The target is a flavodoxin reductase (ferredoxin-NADPH reductase) family 1 protein, vanillate O-demethylase oxidoreductase, from Burkholderiaceae, possibly just one domain of it.

Target sequence: MSDSSQKALLFAAGIGITPLLAMAQELAFNQRPFDLHYFARSTEFAAFQDRLSNMEHSGNVHYHYGLTPEATERAVGYAVEAVPSNTHAYCCGPTAFMDVVVAHARQWIYPGNIHLEYF

Starting minibinder: DEEEEEELEELAEELEREKEEHEEAMVRWMRFLPGVDPRRMLRSFREEFGEYAEEVLREARRRQ

Predicted starting complex, target first:
């Protein structure tokens, strides 16, 4: 299946990490490529850190703690730069975060491949 | 007291709504993740979200 080789981009902010963590774990079990970018105010979610660190062997996990809005935008822009347009991106977080991800992802990724959950 | 119990109940209901919204998104997204096990993925999410919810409620009680 051509879909089995697609790299998944996962963008999580705050509690949005919980559904994306479960997805990343499944991708890792199936040896599917993924990049997970987790944005949080601090390391106060240490329990998620243990689960995330277990997946670092199977995919790229990027931690972004305490970033300013400008630094967040740069990190998102860098993460989507030059990815194939048939990449699928999954984003879960507050509206402001989601808007940033969409704005940068649509420059590289087909709009129908950008999947969002606002909270 | 009664006010504290009401506030905790409202918080618990909000957490359940968040859980349901997350589950709905995951079900929609599974269609683009061939090969993943839906039951295992949802079970893992429920464990993680459950731990988060318990900590939120525990913190709210501590402030009472």
């Amino acid at each position: 299946m051509s879909d089995s080789s697609q790299k998944a981009l996962l963008f999580a902010a705050g509690i949005g990490i919980t559904p994306l963590l479960a997805m990343a774990q499944e991708l890792a079990f199936n040896q599917r490529p993924f990049d997970l970018h987790y944005f949080a105010r601090s390391t106060e979610f240490a329990a998620f850190q243990d689960r995330l660190s277990n997946m670092e062997h199977s995919g790229n996990v990027h931690y972004h703690y305490g970033l300013t809005p400008e630094a967040t935008e740069r990190a998102v822009g860098y993460a989507v730069e030059a990815v194939p347009s048939n990449t699928h991106a999954y984003c879960c977080g507050p509206t402001a975060f989601m808007d940033v991800v969409v704005a940068h992802a649509r420059q590289w990724i087909y709009p129908g491949n950008i999947h969002l959950e606002y909270f | 007291d009664e006010e504290e119990e009401e506030e905790l109940e409202e918080l618990a209901e909000e957490l359940e709504r968040e859980k349901e919204e997350h589950e709905e998104a995951m079900v929609r997204w599974m269609r683009f993740l061939p090969g993943v096990d839906p039951r295992r993925m949802l079970r893992s999410f429920r464990e993680e979200f459950g731990e988060y919810a318990e900590e939120v409620l525990r913190e709210a009680r501590r402030r009472q």

All the structures and changes in binding here come from prediction, and none from measurement.

The first trial, A25Y+F32Q, comes out far behind the starting design in the prediction, so the start remains the reference, the best design so far. In the binder's first helix, A25 rests against target E117, and F32 against target H88 and H115. The variant cannot be placed reliably on the target. Tyrosine may be too large for the alanine's space, or glutamine a poor substitute for the ring, but the pair doesn't tell us which.

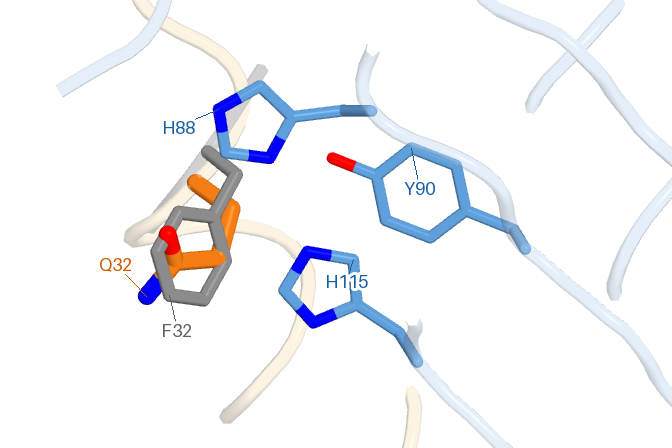
F32Q beside target H88, Y90 and H115, with the old side chain in gray, the new one in orange and target residues in blue. Dashes in these pictures mark polar contacts in a single prediction; the text goes by what most predictions agree on, which may be fewer bonds.

F49K ranks far worse and is dropped. Binder F49, in the second helix, only grazes target I15 and T18, yet with lysine there the model finds no convincing complex. Such light contact doesn't explain the loss. Perhaps the ring supports the binder's own core, or a charge is unwelcome so near target I15.

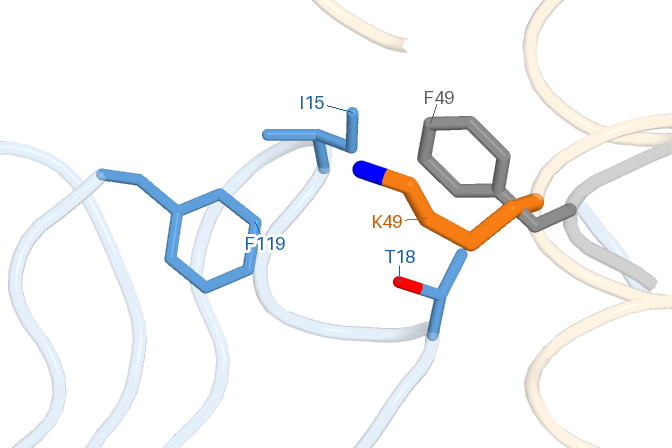
F49K with target I15, T18 and F119.

With F45I, the binder is far less likely to bind, by the model, and the reference stands. The phenylalanine reaches from the second helix to target T18 and P19, while the variant has no dependable pose. Isoleucine is also hydrophobic, so shape probably matters: a shorter, branched side chain cannot cover a proline as a flat ring does.

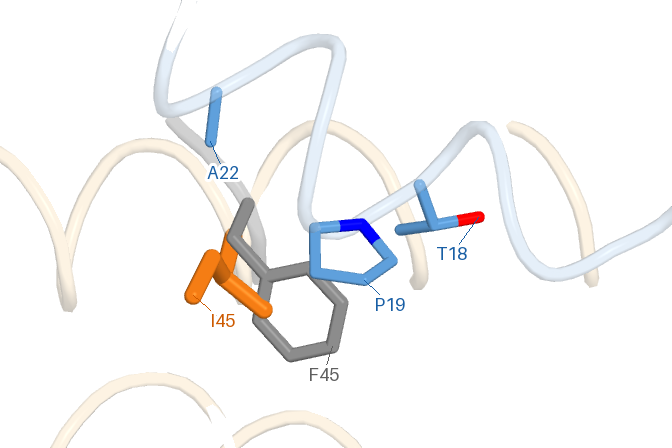
F45I with target T18, P19 and A22.

M26I+P34V comes out behind in the prediction and is not kept. Binder residue 26 still meets target P19, and loop residue 34 keeps its backbone hydrogen bond to target R32. Nearby, however, binder G35 loses its backbone bond to target N30, and binder R40 no longer lies against target E26. Although binder F49 settles closer to target I15, the loop appears less well seated.

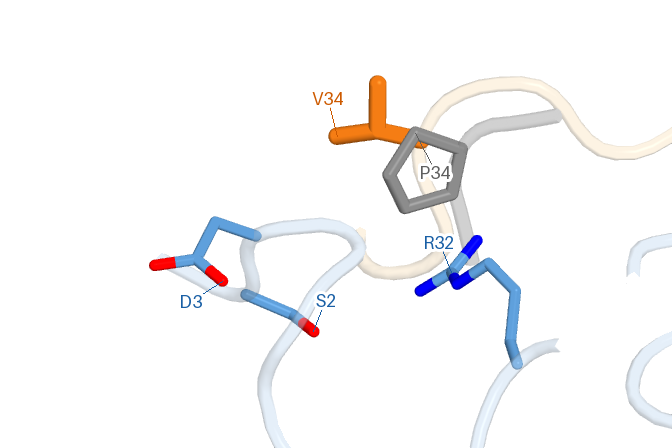
P34V with target S2, D3 and R32.

P34V by itself is predicted to diminish binding sharply, and it too is discarded. The proline's backbone bonds to target R32, and the valine variant yields no trustworthy complex. Proline restricts the backbone and may hold the loop between the helices in shape. The contacts don't explain why the loss is milder with M26I present.

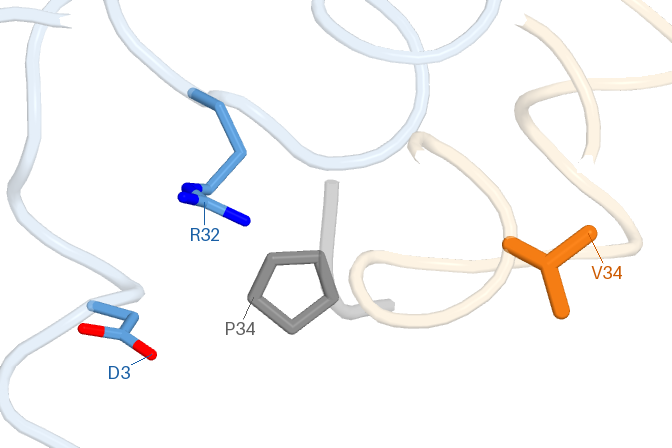
P34V laid onto the earlier design's pose, near target D3 and R32.

Predicted affinity rises with E48L, which becomes the reference. The binder's glutamate lay against target L21, F48 and R51, forming a salt bridge with the arginine. Leucine gives up the bridge, keeps those neighbours and adds target T18 and A22. Binder F49, E51 and Y52 also gain contacts, though binder W29 loses target L20. Filling this largely nonpolar patch seems to be worth more than the charge pair.

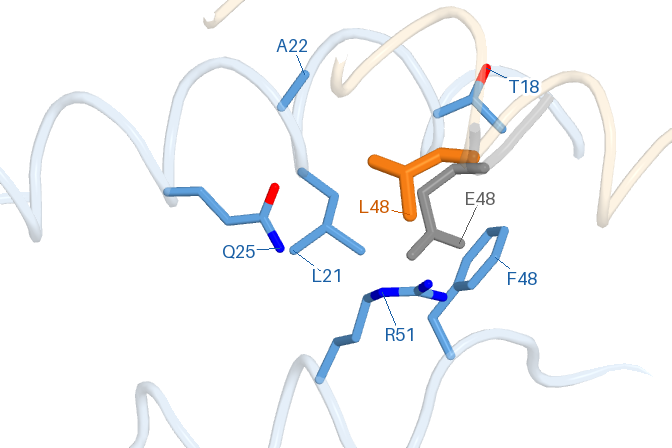
E48L among target T18, L21, A22, Q25, F48 and R51.

E18D leaves the prediction about level, so the reference is unchanged. Binder E18 brushes target I15 and F119, and the shorter aspartate brushes only F119. Trimming a side chain at the rim while keeping its charge apparently costs little.

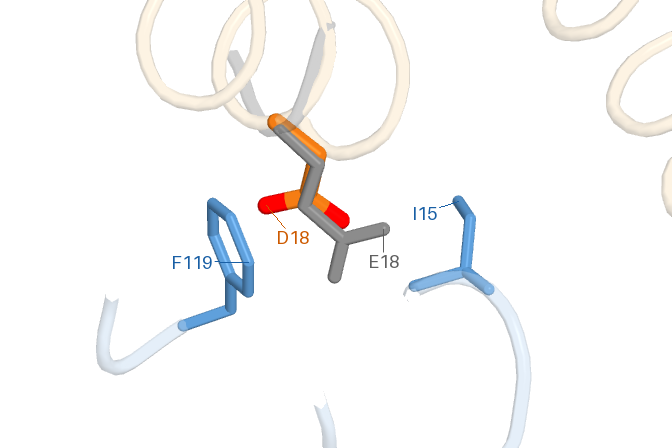
E18D near target I15 and F119.

R40M ranks worse and is set aside. At the start of the binder's second helix, arginine lies along target E26 and F29 and forms a salt bridge with E26. Methionine hardly reaches that glutamate. The backbone bond from binder D37 to target E26 also goes, as does the bridge from binder R28 to target E117, despite some gains along the first helix. This charge pair seems to help anchor the neighbouring loop.

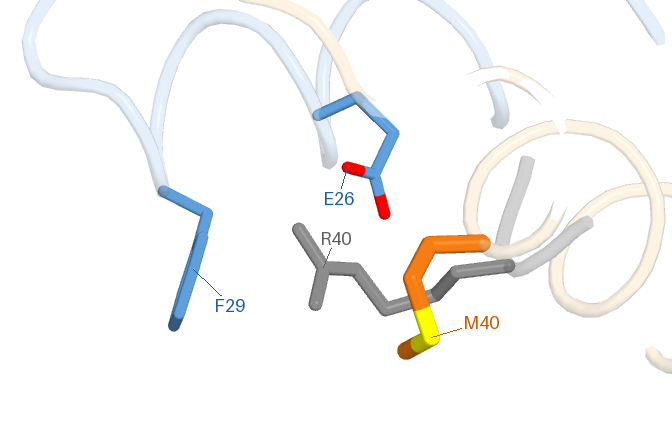
R40M with target E26 and F29.

For F32D+Y52I, predicted affinity falls steeply, and neither mutation is kept. Aspartate at binder position 32 retains target H115 but loses H88. Binder Y52 spreads across target G14, I15, I17, T18, A47 and F48 and hydrogen bonds to the backbone of I15. Isoleucine picks up target F45 but loses G14, I17, A47 and the bond, having no hydroxyl. Either lost ring could be responsible.

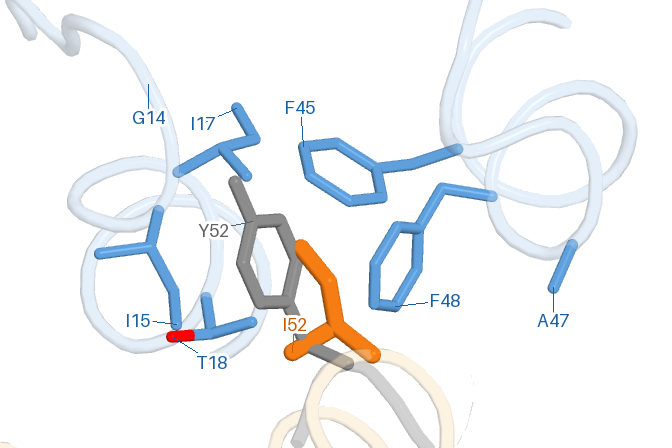
Y52I among target G14, I15, I17, T18, F45, A47 and F48.

R17E ranks about the same as the reference, which stays. Neither side chain makes lasting contact with the target from this part of the first helix, which probably explains why even a charge reversal is tolerated.

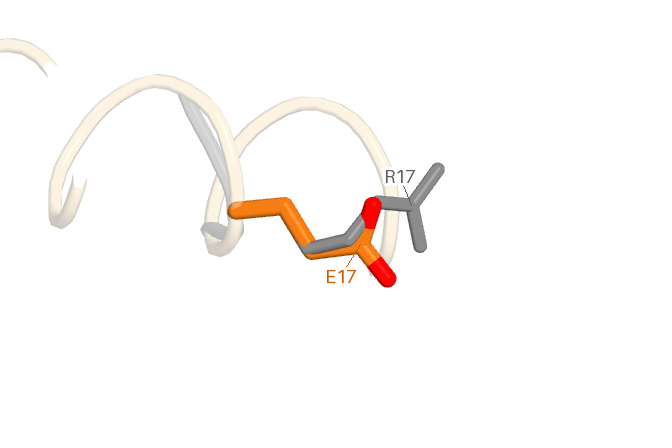
R17E, with no target residue close enough to be drawn.

E21R+M41A is predicted to boost binding, and both mutations are carried forward. Binder E21 sat near the like charge of target E117. Arginine removes that repulsion, though it only skims target E117, Y118 and F119. Binder M41 pressed against target A22, M23 and E26, whereas alanine just brushes A22 and E26. Meanwhile binder H22 gains target C92, binder M26 gains target M23, and binder W29 regains target L20. Charge relief or reduced bulk may let the first helix sit closer, but neither mutation is tried alone.

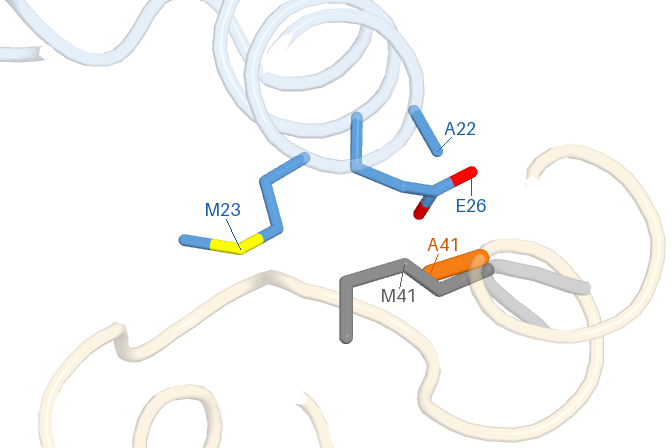
M41A with target A22, M23 and E26.

L48V falls far behind in the prediction, so leucine stays. Valine still meets target T18, L21, F48 and R51 but no longer reaches A22. Binder E51 also loses target F48, binder Y52 loses target G14, and binder H22 shifts from target C92 to I15. The patch seems to need leucine's reach as well as its nonpolar character, and valine is also less suited to a helix.

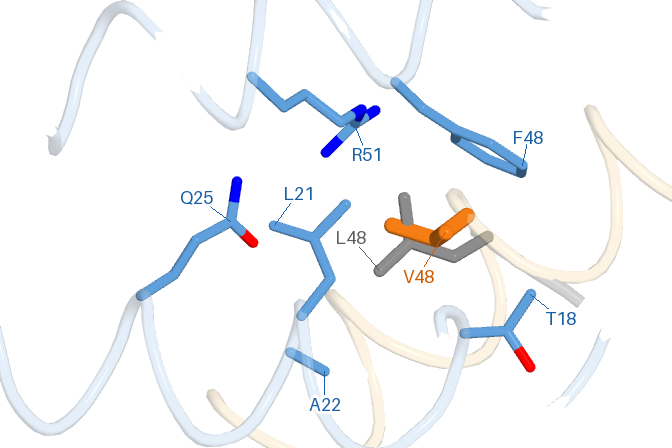
L48V among target T18, L21, A22, Q25, F48 and R51.

A25G+A41S makes the design much less likely to bind, by the model, and is dropped. Without its methyl group, binder residue 25 keeps only faint contact with target E117. Serine at 41 skims target A22 and E26 just as alanine did. The contacts from binder H22 to target C92 and binder M26 to target M23 disappear. Both replacements favor helices less than alanine does, so either may loosen the fit.

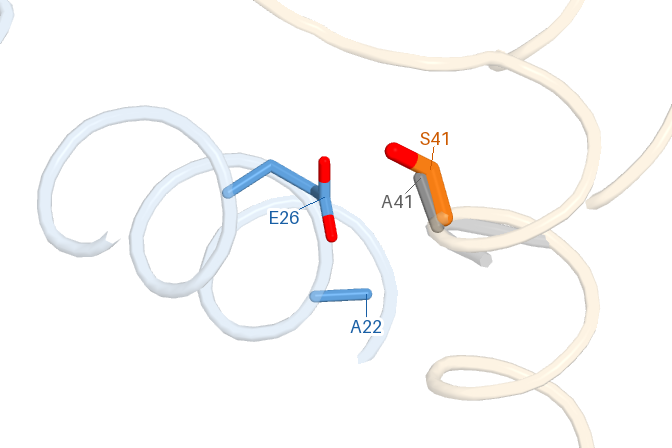
A41S with target A22 and E26.

Predicted affinity drops a long way with M26E, and the reference holds. The binder's methionine covers target P19 and M23, while glutamate keeps only P19. Binder H22 also comes away from target P19 and C92. Binder R21 gains a salt bridge to target E117 and a bond to the backbone of target Y118, but these probably cannot repay the cost of putting a charge in a hydrophobic area.

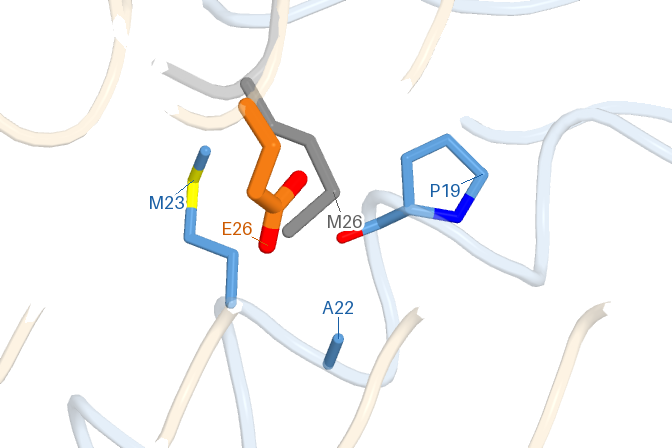
M26E with target P19, A22 and M23.

H22F comes out ahead in the prediction and takes over as the reference. In the first helix, histidine touched target P19, C92 and F119. Phenylalanine keeps these and extends to target I15 and E117. A slightly larger, nonpolar ring plausibly fills this mostly hydrophobic hollow better, with no polar nitrogens to bury.

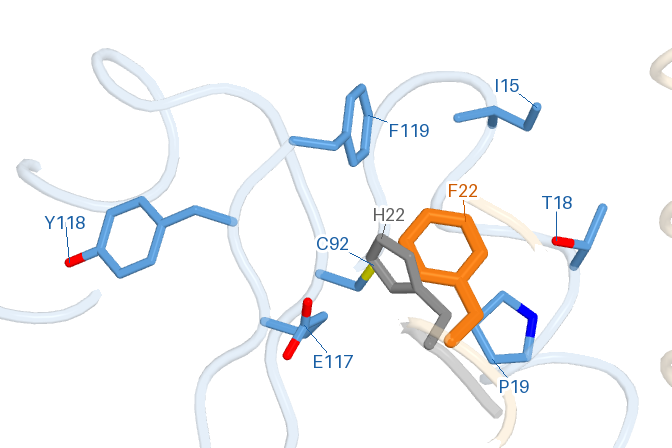
H22F among target I15, T18, P19, C92, E117, Y118 and F119.

S44G makes no real difference to predicted affinity and is not adopted. The serine, in the binder's second helix, hydrogen bonds to target Q25, whereas glycine merely grazes target A22. That bond appears to add little, perhaps because water can satisfy the same groups.

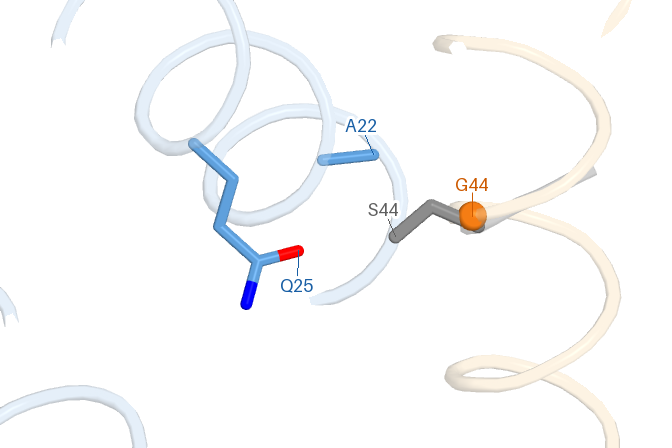
S44G with target A22 and Q25.

R28P+A41K ranks far worse, leaving the reference as it is. Binder R28 forms a salt bridge with target E117, and binder A41 sits lightly by target A22 and E26. The variant has no credible bound arrangement. Proline removes the charge and probably distorts the first helix, while lysine may crowd the space at 41, but their effects cannot be separated.

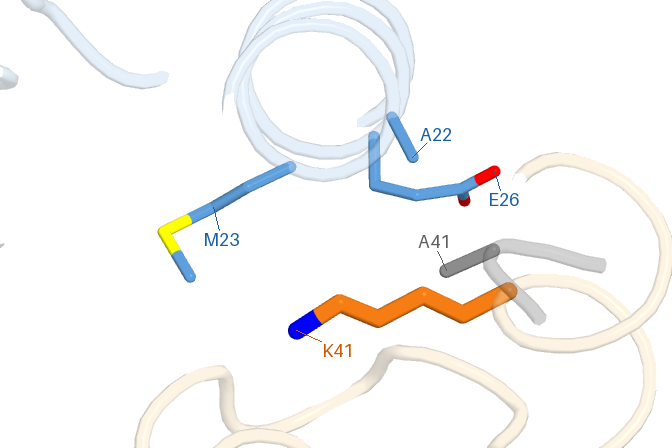
A41K with target A22, M23 and E26.

With E51M the prediction stays about even, so glutamate is retained. Both binder side chains lie against target F48. Methionine gives up the salt bridge to target R51, and binder Y52 loses its bond to the backbone of target I15. Binder E47 takes over the pairing with target R51, which may offset those losses.

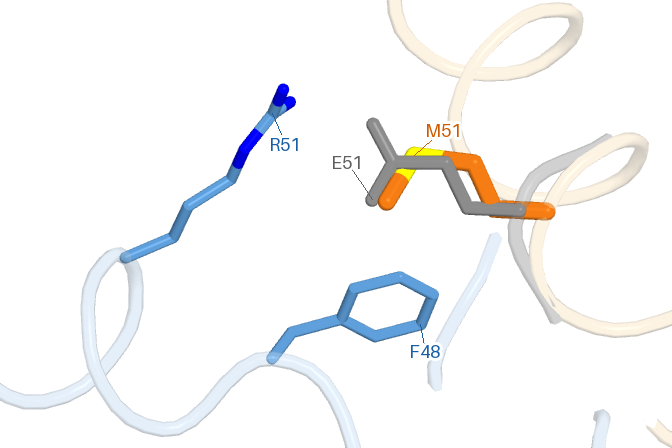
E51M with target F48 and R51.

F22V+F49Y is predicted to diminish binding and is not kept. Valine at binder position 22 holds on to target P19 and F119 but loses I15, C92 and E117. Tyrosine at 49 keeps target I15 and T18 and adds F119. Binder R21 gains polar contacts with target E117 and Y118, while binder Y52 loses target I17. The emptier hollow at 22 is a plausible cause, though the tyrosine may contribute.

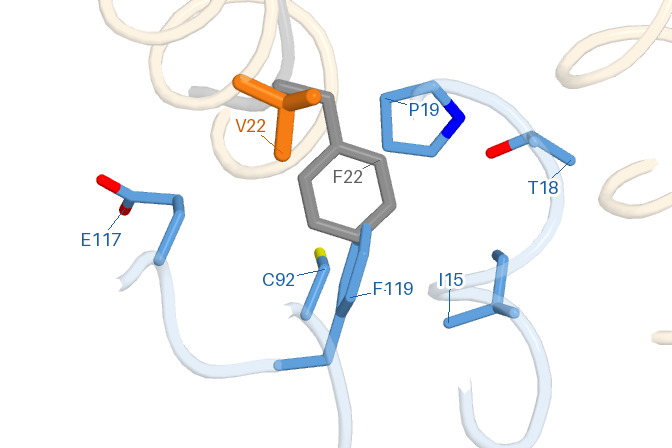
F22V among target I15, T18, P19, C92, E117 and F119.

The best design overall carries E21R+H22F+M41A+E48L. It comes out far ahead of the start in the prediction, with a confidently modelled interface.

Final sequence: DEEEEEELEELAEELEREKERFEEAMVRWMRFLPGVDPRRALRSFRELFGEYAEEVLREARRRQ

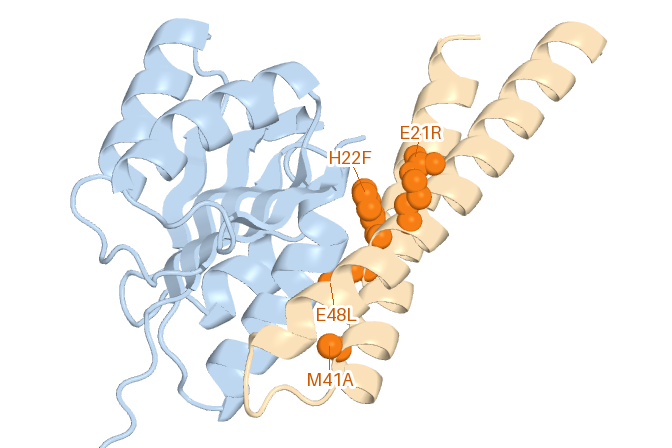
The whole final complex, with the target in pale blue, the binder in pale orange and the side chains that differ from the start as orange spheres.

For this target, the predictions favor well-fitted nonpolar side chains over the surface running from its I15 to M23. On the binder, that means phenylalanine at 22 in the hollow by target P19, C92 and F119, methionine at 26 over target P19 and M23, and aromatic rings at 45 and 49 by target T18. Position 48 does best with leucine, which reaches from target T18 and A22 to F48. Binder W29 makes broad contact around target Y90 and H115 but is never varied. Binder F32 and Y52 look worth keeping, although they are changed only in pairs.

Around that core, the predictions favor arginine at binder position 40 facing target E26, and proline at 34 in the loop. With less certainty, since the evidence comes from paired mutations, they favor alanine at 25 and 41 and arginine at 21 and 28 near target E117. Binder positions 17, 18, 44 and 51 tolerate the replacements tried. The changes to avoid, by the model, are charges at 26 or 49, short branched side chains at 45 or 48, and probably proline or glycine within the contacting stretch of the first helix.